A phenylalanine sat on a strand of the target, a T9SS type A sorting domain-containing protein from an Ignavibacteria bacterium, its ring offering a nonpolar surface to a 125-residue nanobody. All structures and binding effects described here came from prediction, not from experiments.

Target sequence: MRYDLPQDNFVTIRVYDILGKEVVTLVNENKEAGRYLVSFNAANFSSGIYFYTIQAGEYEHTRRMTMLK

Starting nanobody: EVQLVESGGGLVQPGGSLRLSCAASGFTISDKNIAWFRQAPGKEREGVSGIIVIIRRPYYADSVKGRFTISSDNAKNTVYLQMNSLRPEDTAVYYCARKRRTFDRSLLVSAVQYWGKGTLVTVSS

The predicted pose of the binder on its target:
Amino acid sequence: MRYDLPQDNFVTIRVYDILGKEVVTLVNENKEAGRYLVSFNAANFSSGIYFYTIQAGEYEHTRRMTMLK
Amino acid sequence: EVQLVESGGGLVQPGGSLRLSCAASGFTISDKNIAWFRQAPGKEREGVSGIIVIIRRPYYADSVKGRFTISSDNAKNTVYLQMNSLRPEDTAVYYCARKRRTFDRSLLVSAVQYWGKGTLVTVSS
């Protein structure tokens, strides 16, 4: 999973299931501007549809992802 | 430019029904959290209902559960609030809102990122 951070900010990345339940937090820290790759360990999760949110400052993006095992 | 335009307000008798619409522009609702708030004269603005559109999960204030139904139509980029069994205490200006976080089920004013202009609902005999 890749994301661009255009300026230094506190970044939170969370993963949710199809019921909207948070299943893991992947990032919750200050990060410098740059491009990042975040690993999500699928071994602990069922195959299926998940959603991740990327929050930086006042902005949040949400994307669907499919887990294949 | 993010805009939320409410419509469908009006005068209705107690026990009646109204359907409010919130047409969004400047963004696509499909991955957003859209909510309705209301403000009666002399009172604080309070949360009514919301929908986590990406998973189609509605949530409601206790005072409106069973009477109000929120829904979305991604093709029209619009959120609806069906209000049934209306009571005089439902009289307020109703505001459409886009919440800051996609998966937040709270009905707090502080959770709102963008507000609409409001539509007046009057429930009176």
């Amino acid at each position: 999973m890749r994301y661009d951070l255009p300026q230094d900010n506190f970044v939170t990345i969370r993963v949710y299931d199809i019921l909207g339940k948070e299943v893991v937090t992947l990032v919750n820290e200050n990060k410098e501007a740059g491009r990042y790759l975040v690993s999500f360990n699928a071994a602990n999760f069922s195959s299926g549809i998940y959603f991740y949110t990327i929050q930086a400052g006042e902005y949040e993006h949400t994307r669907r992802m499919t887990m294949l095992k | 430019e993010v805009q939320l335009v409410e419509s469908g307000g009006g005068l209705v008798q107690p026990g009646g029904s109204l359907r409010l619409s919130c047409a969004a522009s400047g963004f696509t609702i499909s991955d957003k959290n859209i909510a309705w708030f209301r403000q009666a004269p002399g009172k604080e603005r309070e949360g009514v209902s919301g929908i986590i559109v990406i998973i189609r999960r509605p949530y409601y204030a206790d005072s409106v559960k069973g009477r109000f139904t929120i829904s979305s139509d991604n093709a029209k980029n619009t959120v609806y609030l069906q209000m049934n069994s209306l009571r005089p205490e439902d009289t307020a200006v109703y505001y459409c809102a886009r919440k800051r976080r996609t998966f937040d089920r709270s009905l707090l004013v502080s959770a709102v990122q963008y507000w609409g202009k409001g539509t007046l609902v009057t429930v009176s005999s």

Numbering runs sequentially along each chain, without an antibody scheme. That phenylalanine, target F51, lay against the binder's I54 and I55 in CDR2 and F103 in CDR3. Nearby, binder R101 hydrogen-bonded to target Q55, and binder T102 to target E60 and T62. Every substitution was made in the binder, on the best design up to that point, called the parent sequence.

## Variant 1

Computationally, the binder carrying T102→D/Q113→R bound better than the starting design. In CDR3, Q113 had hydrogen-bonded to the backbone of target E58, whereas arginine formed a salt bridge with that residue. D102 kept a backbone hydrogen bond to target E60 and a bond to T62, despite bringing like charges together, and binder K32 gained a bond to the E60 backbone. The new charge pair plausibly helped, though neither substitution was isolated. Both were carried forward.

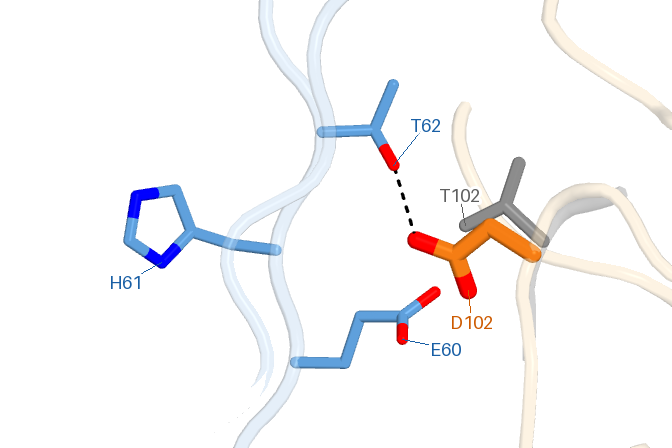
T102→D beside target E60, H61 and T62, with the old side chain gray, the new one orange and target residues blue. Dashes in these pictures mark polar contacts in a single prediction; the text follows the consensus of the predictions, so the two can differ.

## Variant 2

With I54→D/F103→N, the predicted complex seemed far more loosely bound, and the binder could not be placed reliably. In the parent, I54 had touched target F51, while F103 lay among target Y16, G20, F51, T53 and T62. Polar replacements probably suited this largely nonpolar surface poorly.

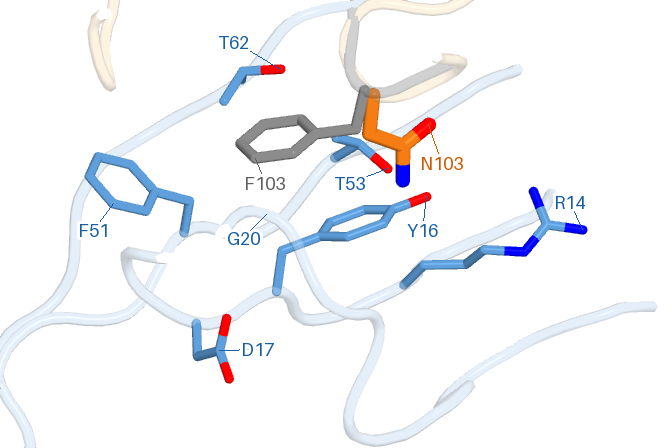
F103→N laid onto the earlier design's pose, near target Y16, G20, F51 and T53.

## Variant 3

For I54→M/F103→L, predicted binding moved sharply downward, again without a dependable pose. Both replacements were hydrophobic, so greasiness alone was apparently insufficient around target F51. Leucine lacks the broad, flat face of phenylalanine, and methionine is more flexible than isoleucine; either difference could have mattered.

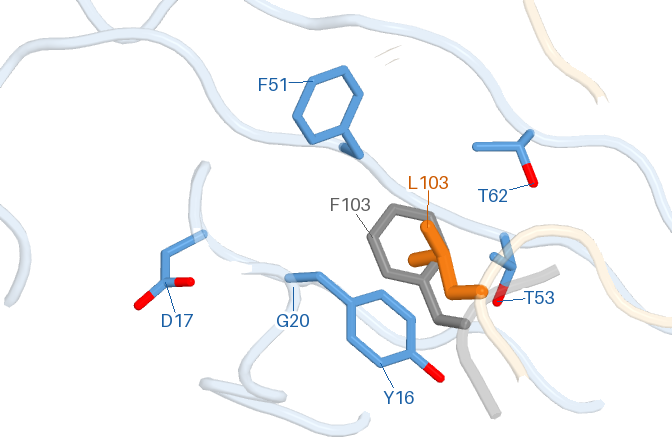
F103→L with target Y16, G20, F51 and T53.

## Variant 4

The binder carrying R101→W/R113→K was computed to bind much less favorably than the parent sequence. In CDR3, R101 had rested against target Q55 and E60, although near the like charge of R14. Tryptophan kept only the Q55 contact. Lysine at 113 exchanged the salt bridge with target E58 for a backbone hydrogen bond, and binder D102 lost its packing against T62. Weaker engagement of the glutamates may explain the drop.

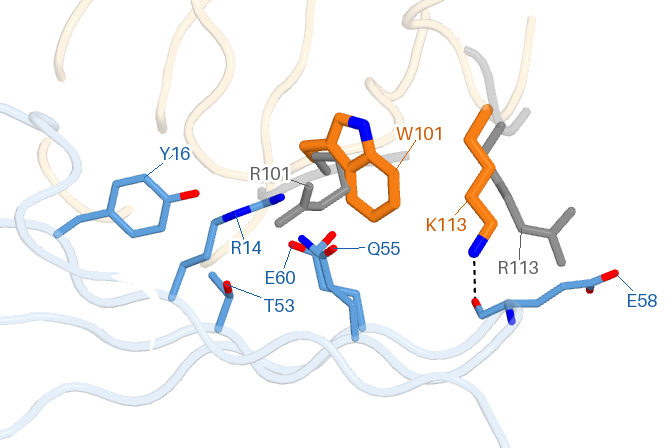
R101→W/R113→K with target R14, Q55, E58 and E60.

## Variant 5

With R57→S/F103→G, the modelled complex appeared much looser, and no trustworthy arrangement emerged. R57 in CDR2 had hydrogen-bonded to the backbone of target L19, a reach serine would struggle to match. Glycine removed the entire side chain that had lain against target Y16 and F51, presumably leaving a gap.

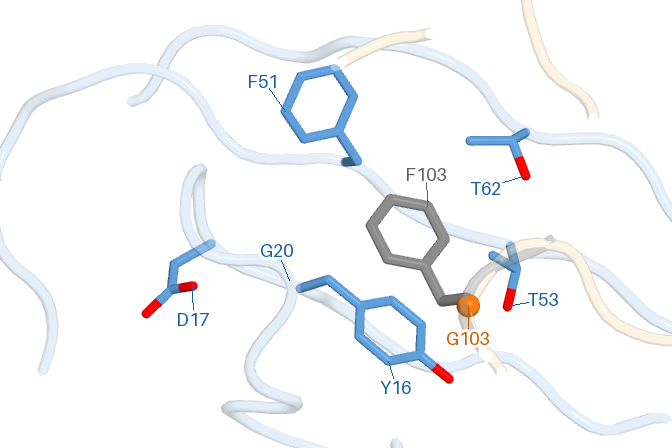
F103→G laid onto the earlier design's pose, near target Y16, G20, F51 and T53.

## Variant 6

For D31→G/R101→Y, the direction of predicted binding was downward. Position 31 in CDR1 only grazed target T62, before and after. Tyrosine preserved the contacts of R101 with target Q55 and E60 and removed the like charge near R14, so the contacts did not explain the loss. Arginine's charge may have been useful beside E60.

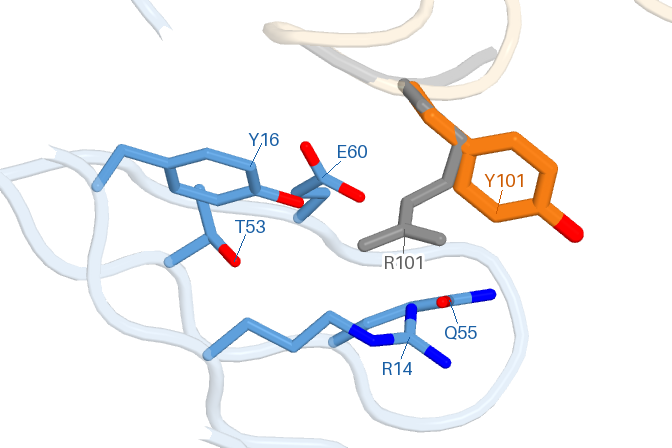
R101→Y with target R14, Q55 and E60.

## Variant 7

Computationally, D102→Y/F103→L compared very unfavorably with the parent, leaving the binding mode uncertain. D102 had hydrogen-bonded to target E60 and T62, where a bulky tyrosine might not fit. Next door, leucine again removed the aromatic ring facing target Y16 and F51, so the damage could not be assigned to either position.

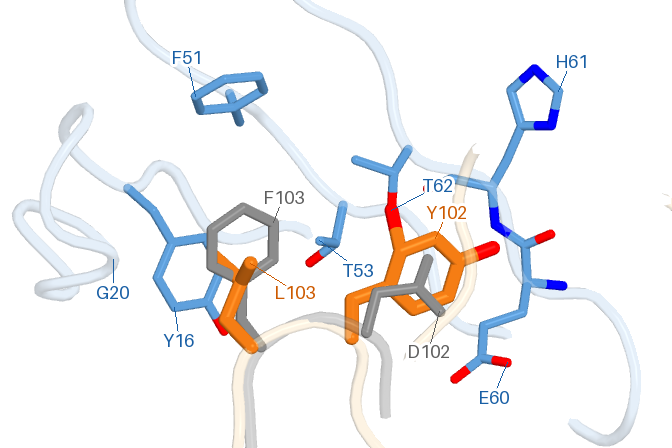
D102→Y/F103→L with target Y16, F51, E60 and T62.

## Variant 8

With I55→L/D102→N, the complex seemed far less tightly bound in the prediction. Leucine touched target I18 and F51 as isoleucine had. Asparagine retained the hydrogen bonds to target E60 and T62 and relieved the charge repulsion, but no longer nestled against T62. Binder D31 and R105 even gained bonds to the target backbone. These contacts offered little explanation for so large a loss.

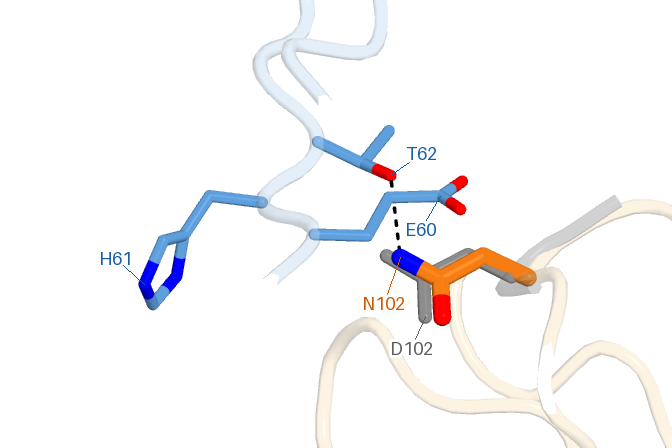
D102→N beside target E60, H61 and T62.

## Variant 9

For R57→K/D102→V, computed binding fell steeply. Lysine lost arginine's hydrogen bond to the backbone of target L19, although binder R105 picked one up. Valine still touched target E60 but bonded to neither E60 nor T62, and binder K32 lost its bond to the E60 backbone. Dismantling this polar network was a likely cost.

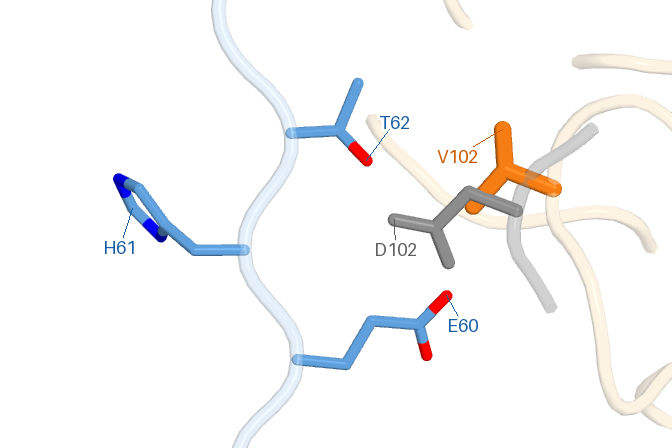
D102→V beside target E60, H61 and T62.

## Variant 10

The binder carrying R105→F/L108→D was predicted to bind more favorably than the parent. Neither CDR3 position had held a consistent target contact in that parent. Phenylalanine now lay against target G20, whose lack of a side chain lets a ring approach the backbone closely. D108 remained out of contact, making the ring the more evident explanation, though an indirect effect was possible. Both substitutions entered the parent sequence.

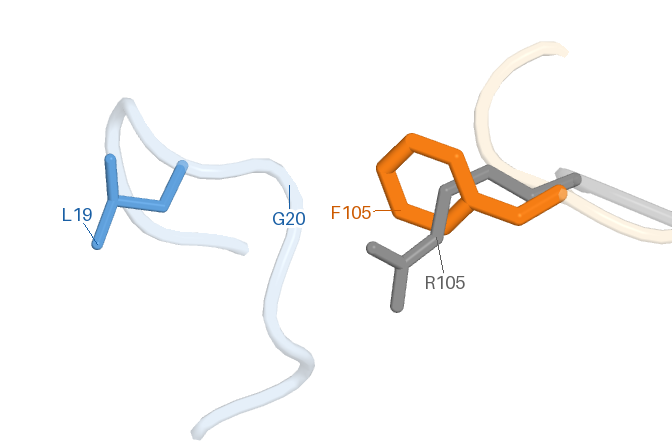
R105→F beside target L19 and G20.

## Variant 11

With F103→L/F105→L, the modelled complex seemed much more weakly held and had no reliable geometry. F103 had covered target Y16, G20, F51 and T53, with F105 also against G20. Leucines probably could not reproduce the flat contact surface of these rings.

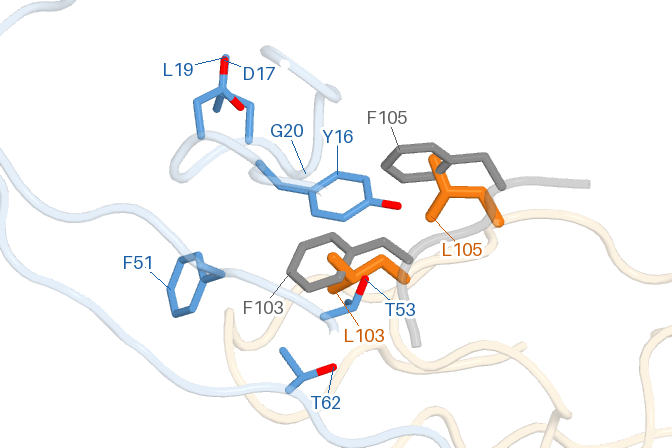
F103→L/F105→L with target Y16, L19, G20 and F51.

## Variant 12

For I55→L/F105→R, predicted binding shifted strongly downward. Leucine again kept the contacts with target I18 and F51, while arginine traded the ring contact at G20 for a hydrogen bond to the L19 backbone. Binder R101 lost its bond to target Q55, and F103 replaced D102 in packing against T62. Losing the ring may have hurt, but I55→L had now appeared in two large declines and was also suspect.

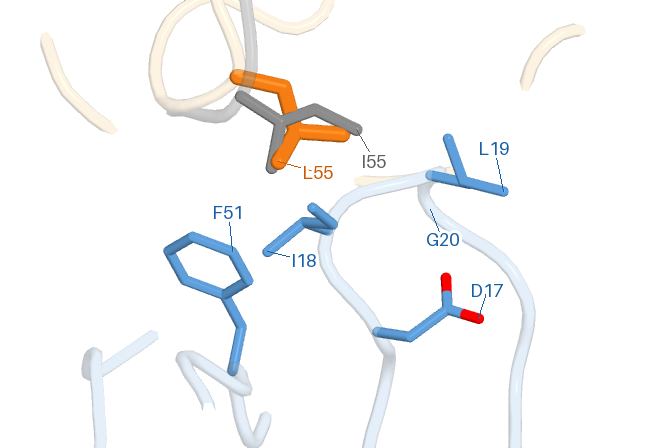
I55→L with target I18, L19, G20 and F51.

## Variant 13

Computationally, the binder carrying I54→T/R113→P bound less well than the parent. Threonine, branched like isoleucine, still touched target F51. Proline gave up the backbone hydrogen bond and packing that R113 made with target E58, and binder R101 lost its bond to Q55. New contacts from binder I55 to target L19 and F103 to T62 apparently did not compensate.

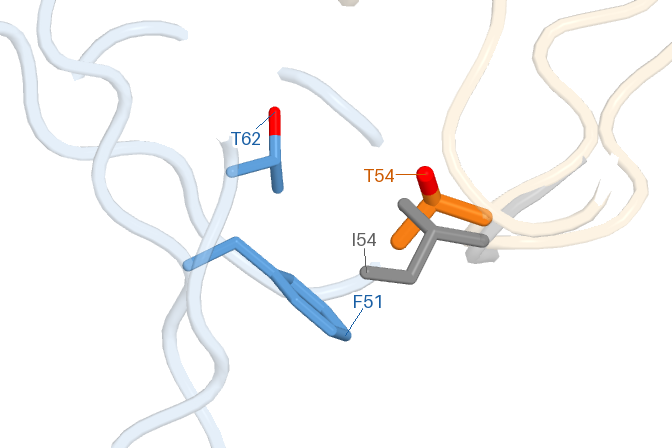
I54→T with target F51 and T62.

## Variant 14

With D102→T/R113→S, the predicted complex seemed looser. Threonine hydrogen-bonded to target E60 and T62 but lacked aspartate's close packing, and binder K32 lost its bond to the E60 backbone. Serine made no lasting target contact, probably being too short to reach E58. This largely undid the first variant's changes.

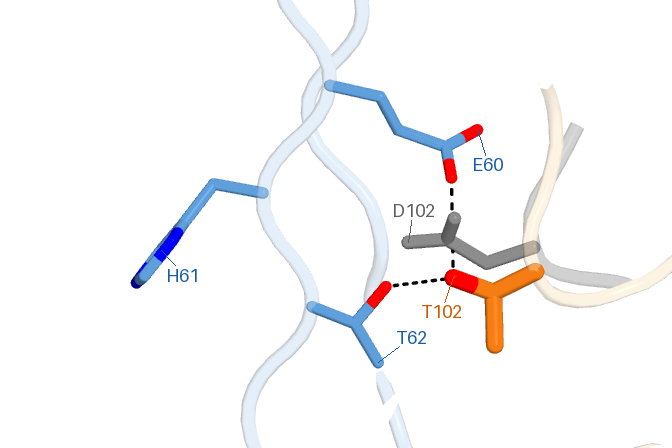
D102→T beside target E60, H61 and T62.

## Variant 15

For D31→N/R113→K, predicted binding stayed about level, and the parent was retained. Asparagine turned a marginal contact into a hydrogen bond with the backbone of target T62. Lysine kept the bond to the target E58 backbone but lost arginine's packing. Unless the two effects cancelled, lysine was tolerable here, which pointed toward R101→W as the larger problem in variant 4.

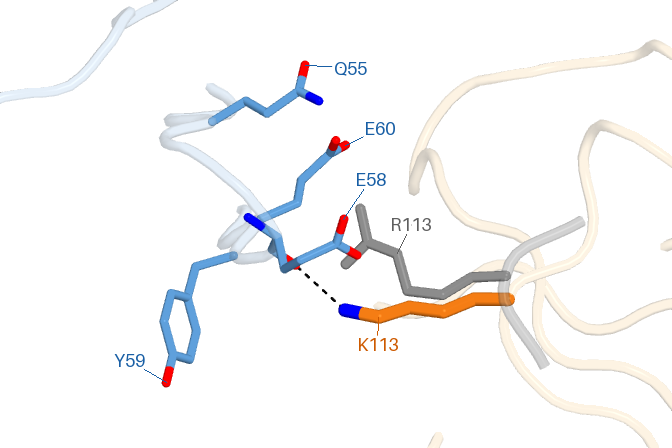
R113→K with target Q55, E58, Y59 and E60.

## Variant 16

The binder carrying I54→W/D102→Y was computed to bind far less favorably, with no credible placement on the target. Large aromatics replaced the isoleucine against target F51 and the aspartate bonded to E60 and T62. Crowding at either position was a reasonable inference.

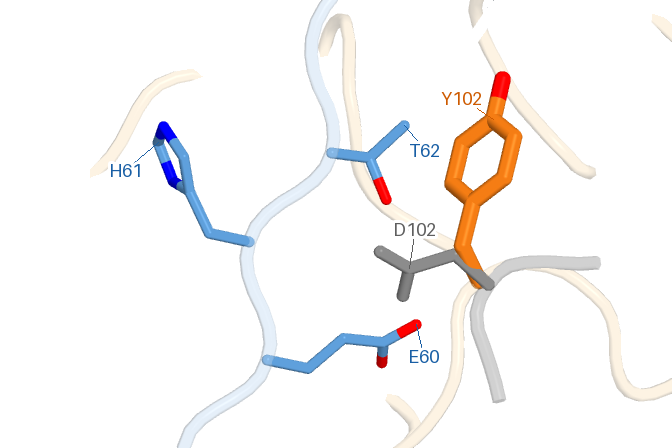
D102→Y beside target E60, H61 and T62.

## Variant 17

With D31→T/K32→R, the modelled complex seemed more tightly bound. In CDR1, threonine only brushed target T62, and arginine kept lysine's hydrogen bond to the E60 backbone. Binder R57 actually lost its bond to target L19, so the contacts did not account for the gain. Removing a negative charge near the acidic E60 may have helped. Both substitutions were carried forward.

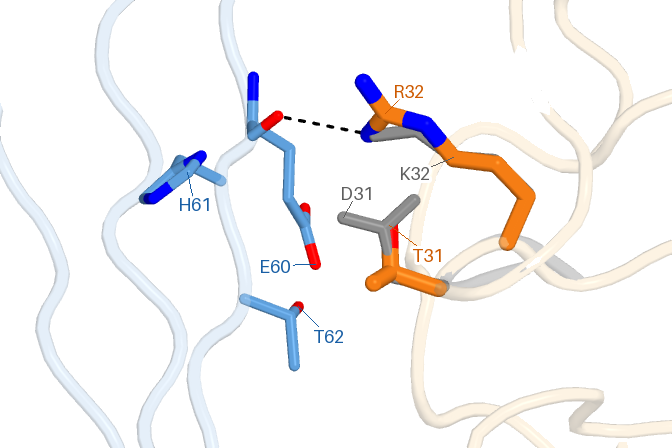
D31→T/K32→R beside target E60, H61 and T62.

## Variant 18

For D102→V/F105→R, computed binding dropped markedly. Valine lost the hydrogen bonds to target E60 and T62, and arginine only skimmed L19, G20 and K21 where the ring had rested on G20. Binder R32 exchanged its backbone bond for a salt bridge with target E60, while R101 lost its packing against Q55. The new charge pair and a contact between binder I55 and target L19 apparently could not offset these losses.

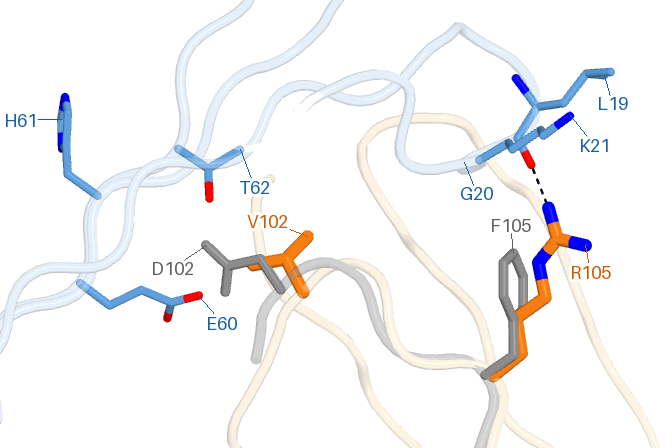
D102→V/F105→R with target L19, G20, E60 and T62.

## Variant 19

Computationally, the binder carrying R32→A/R101→F bound far worse than the parent, and its position was unresolved. R32 had hydrogen-bonded to the backbone of target E60, and R101 to Q55. Neither new side chain can donate a hydrogen bond, and both positive charges were lost near an acidic stretch of the target, which probably contributed.

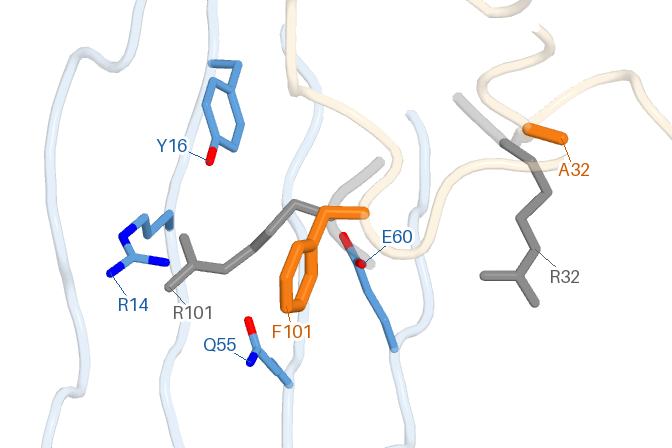
R32→A/R101→F with target R14, Y16, Q55 and E60.

## What the predictions favored

The best design was variant 17, which carried D31→T/K32→R/T102→D/R105→F/L108→D/Q113→R relative to the start. It was predicted to bind far better than the starting nanobody, with a confidently modelled interface.

Final nanobody: EVQLVESGGGLVQPGGSLRLSCAASGFTISTRNIAWFRQAPGKEREGVSGIIVIIRRPYYADSVKGRFTISSDNAKNTVYLQMNSLRPEDTAVYYCARKRRDFDFSLDVSAVRYWGKGTLVTVSS

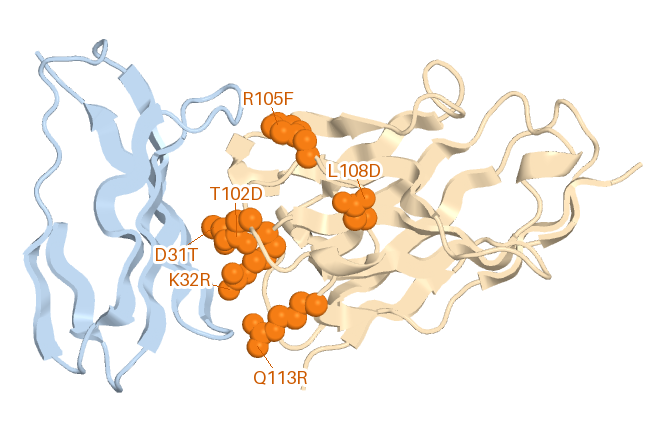
The final complex, with the target pale blue, the binder pale orange and side chains that differ from the start as orange spheres.

Because substitutions came in pairs, preferences at single positions remained inferences. On the nonpolar part of the site, the predictions favored binder F103 across target Y16, G20, F51 and T53, a second phenylalanine at 105 against G20, and isoleucines at 54 and 55 around F51 and I18. Every variant that replaced F103 lost its reliable pose.

On the polar part, they favored aspartate at binder position 102, hydrogen-bonded to target E60 and T62, supported by long, positive side chains: R32 at the E60 backbone, R101 at Q55 and R113 in a salt bridge with E58. Lysine appeared workable at 32 and 113, while positions 31 and 108 offered little direct contact.

The changes to avoid, by these predictions, were aromatics at 101 or 102, valine at 102, loss of either phenylalanine, and short, uncharged residues at 32 or 113. Even conservative swaps, such as leucine at 55 or asparagine at 102, accompanied large predicted losses, so the favored binder kept the shape of these side chains as well as their chemistry.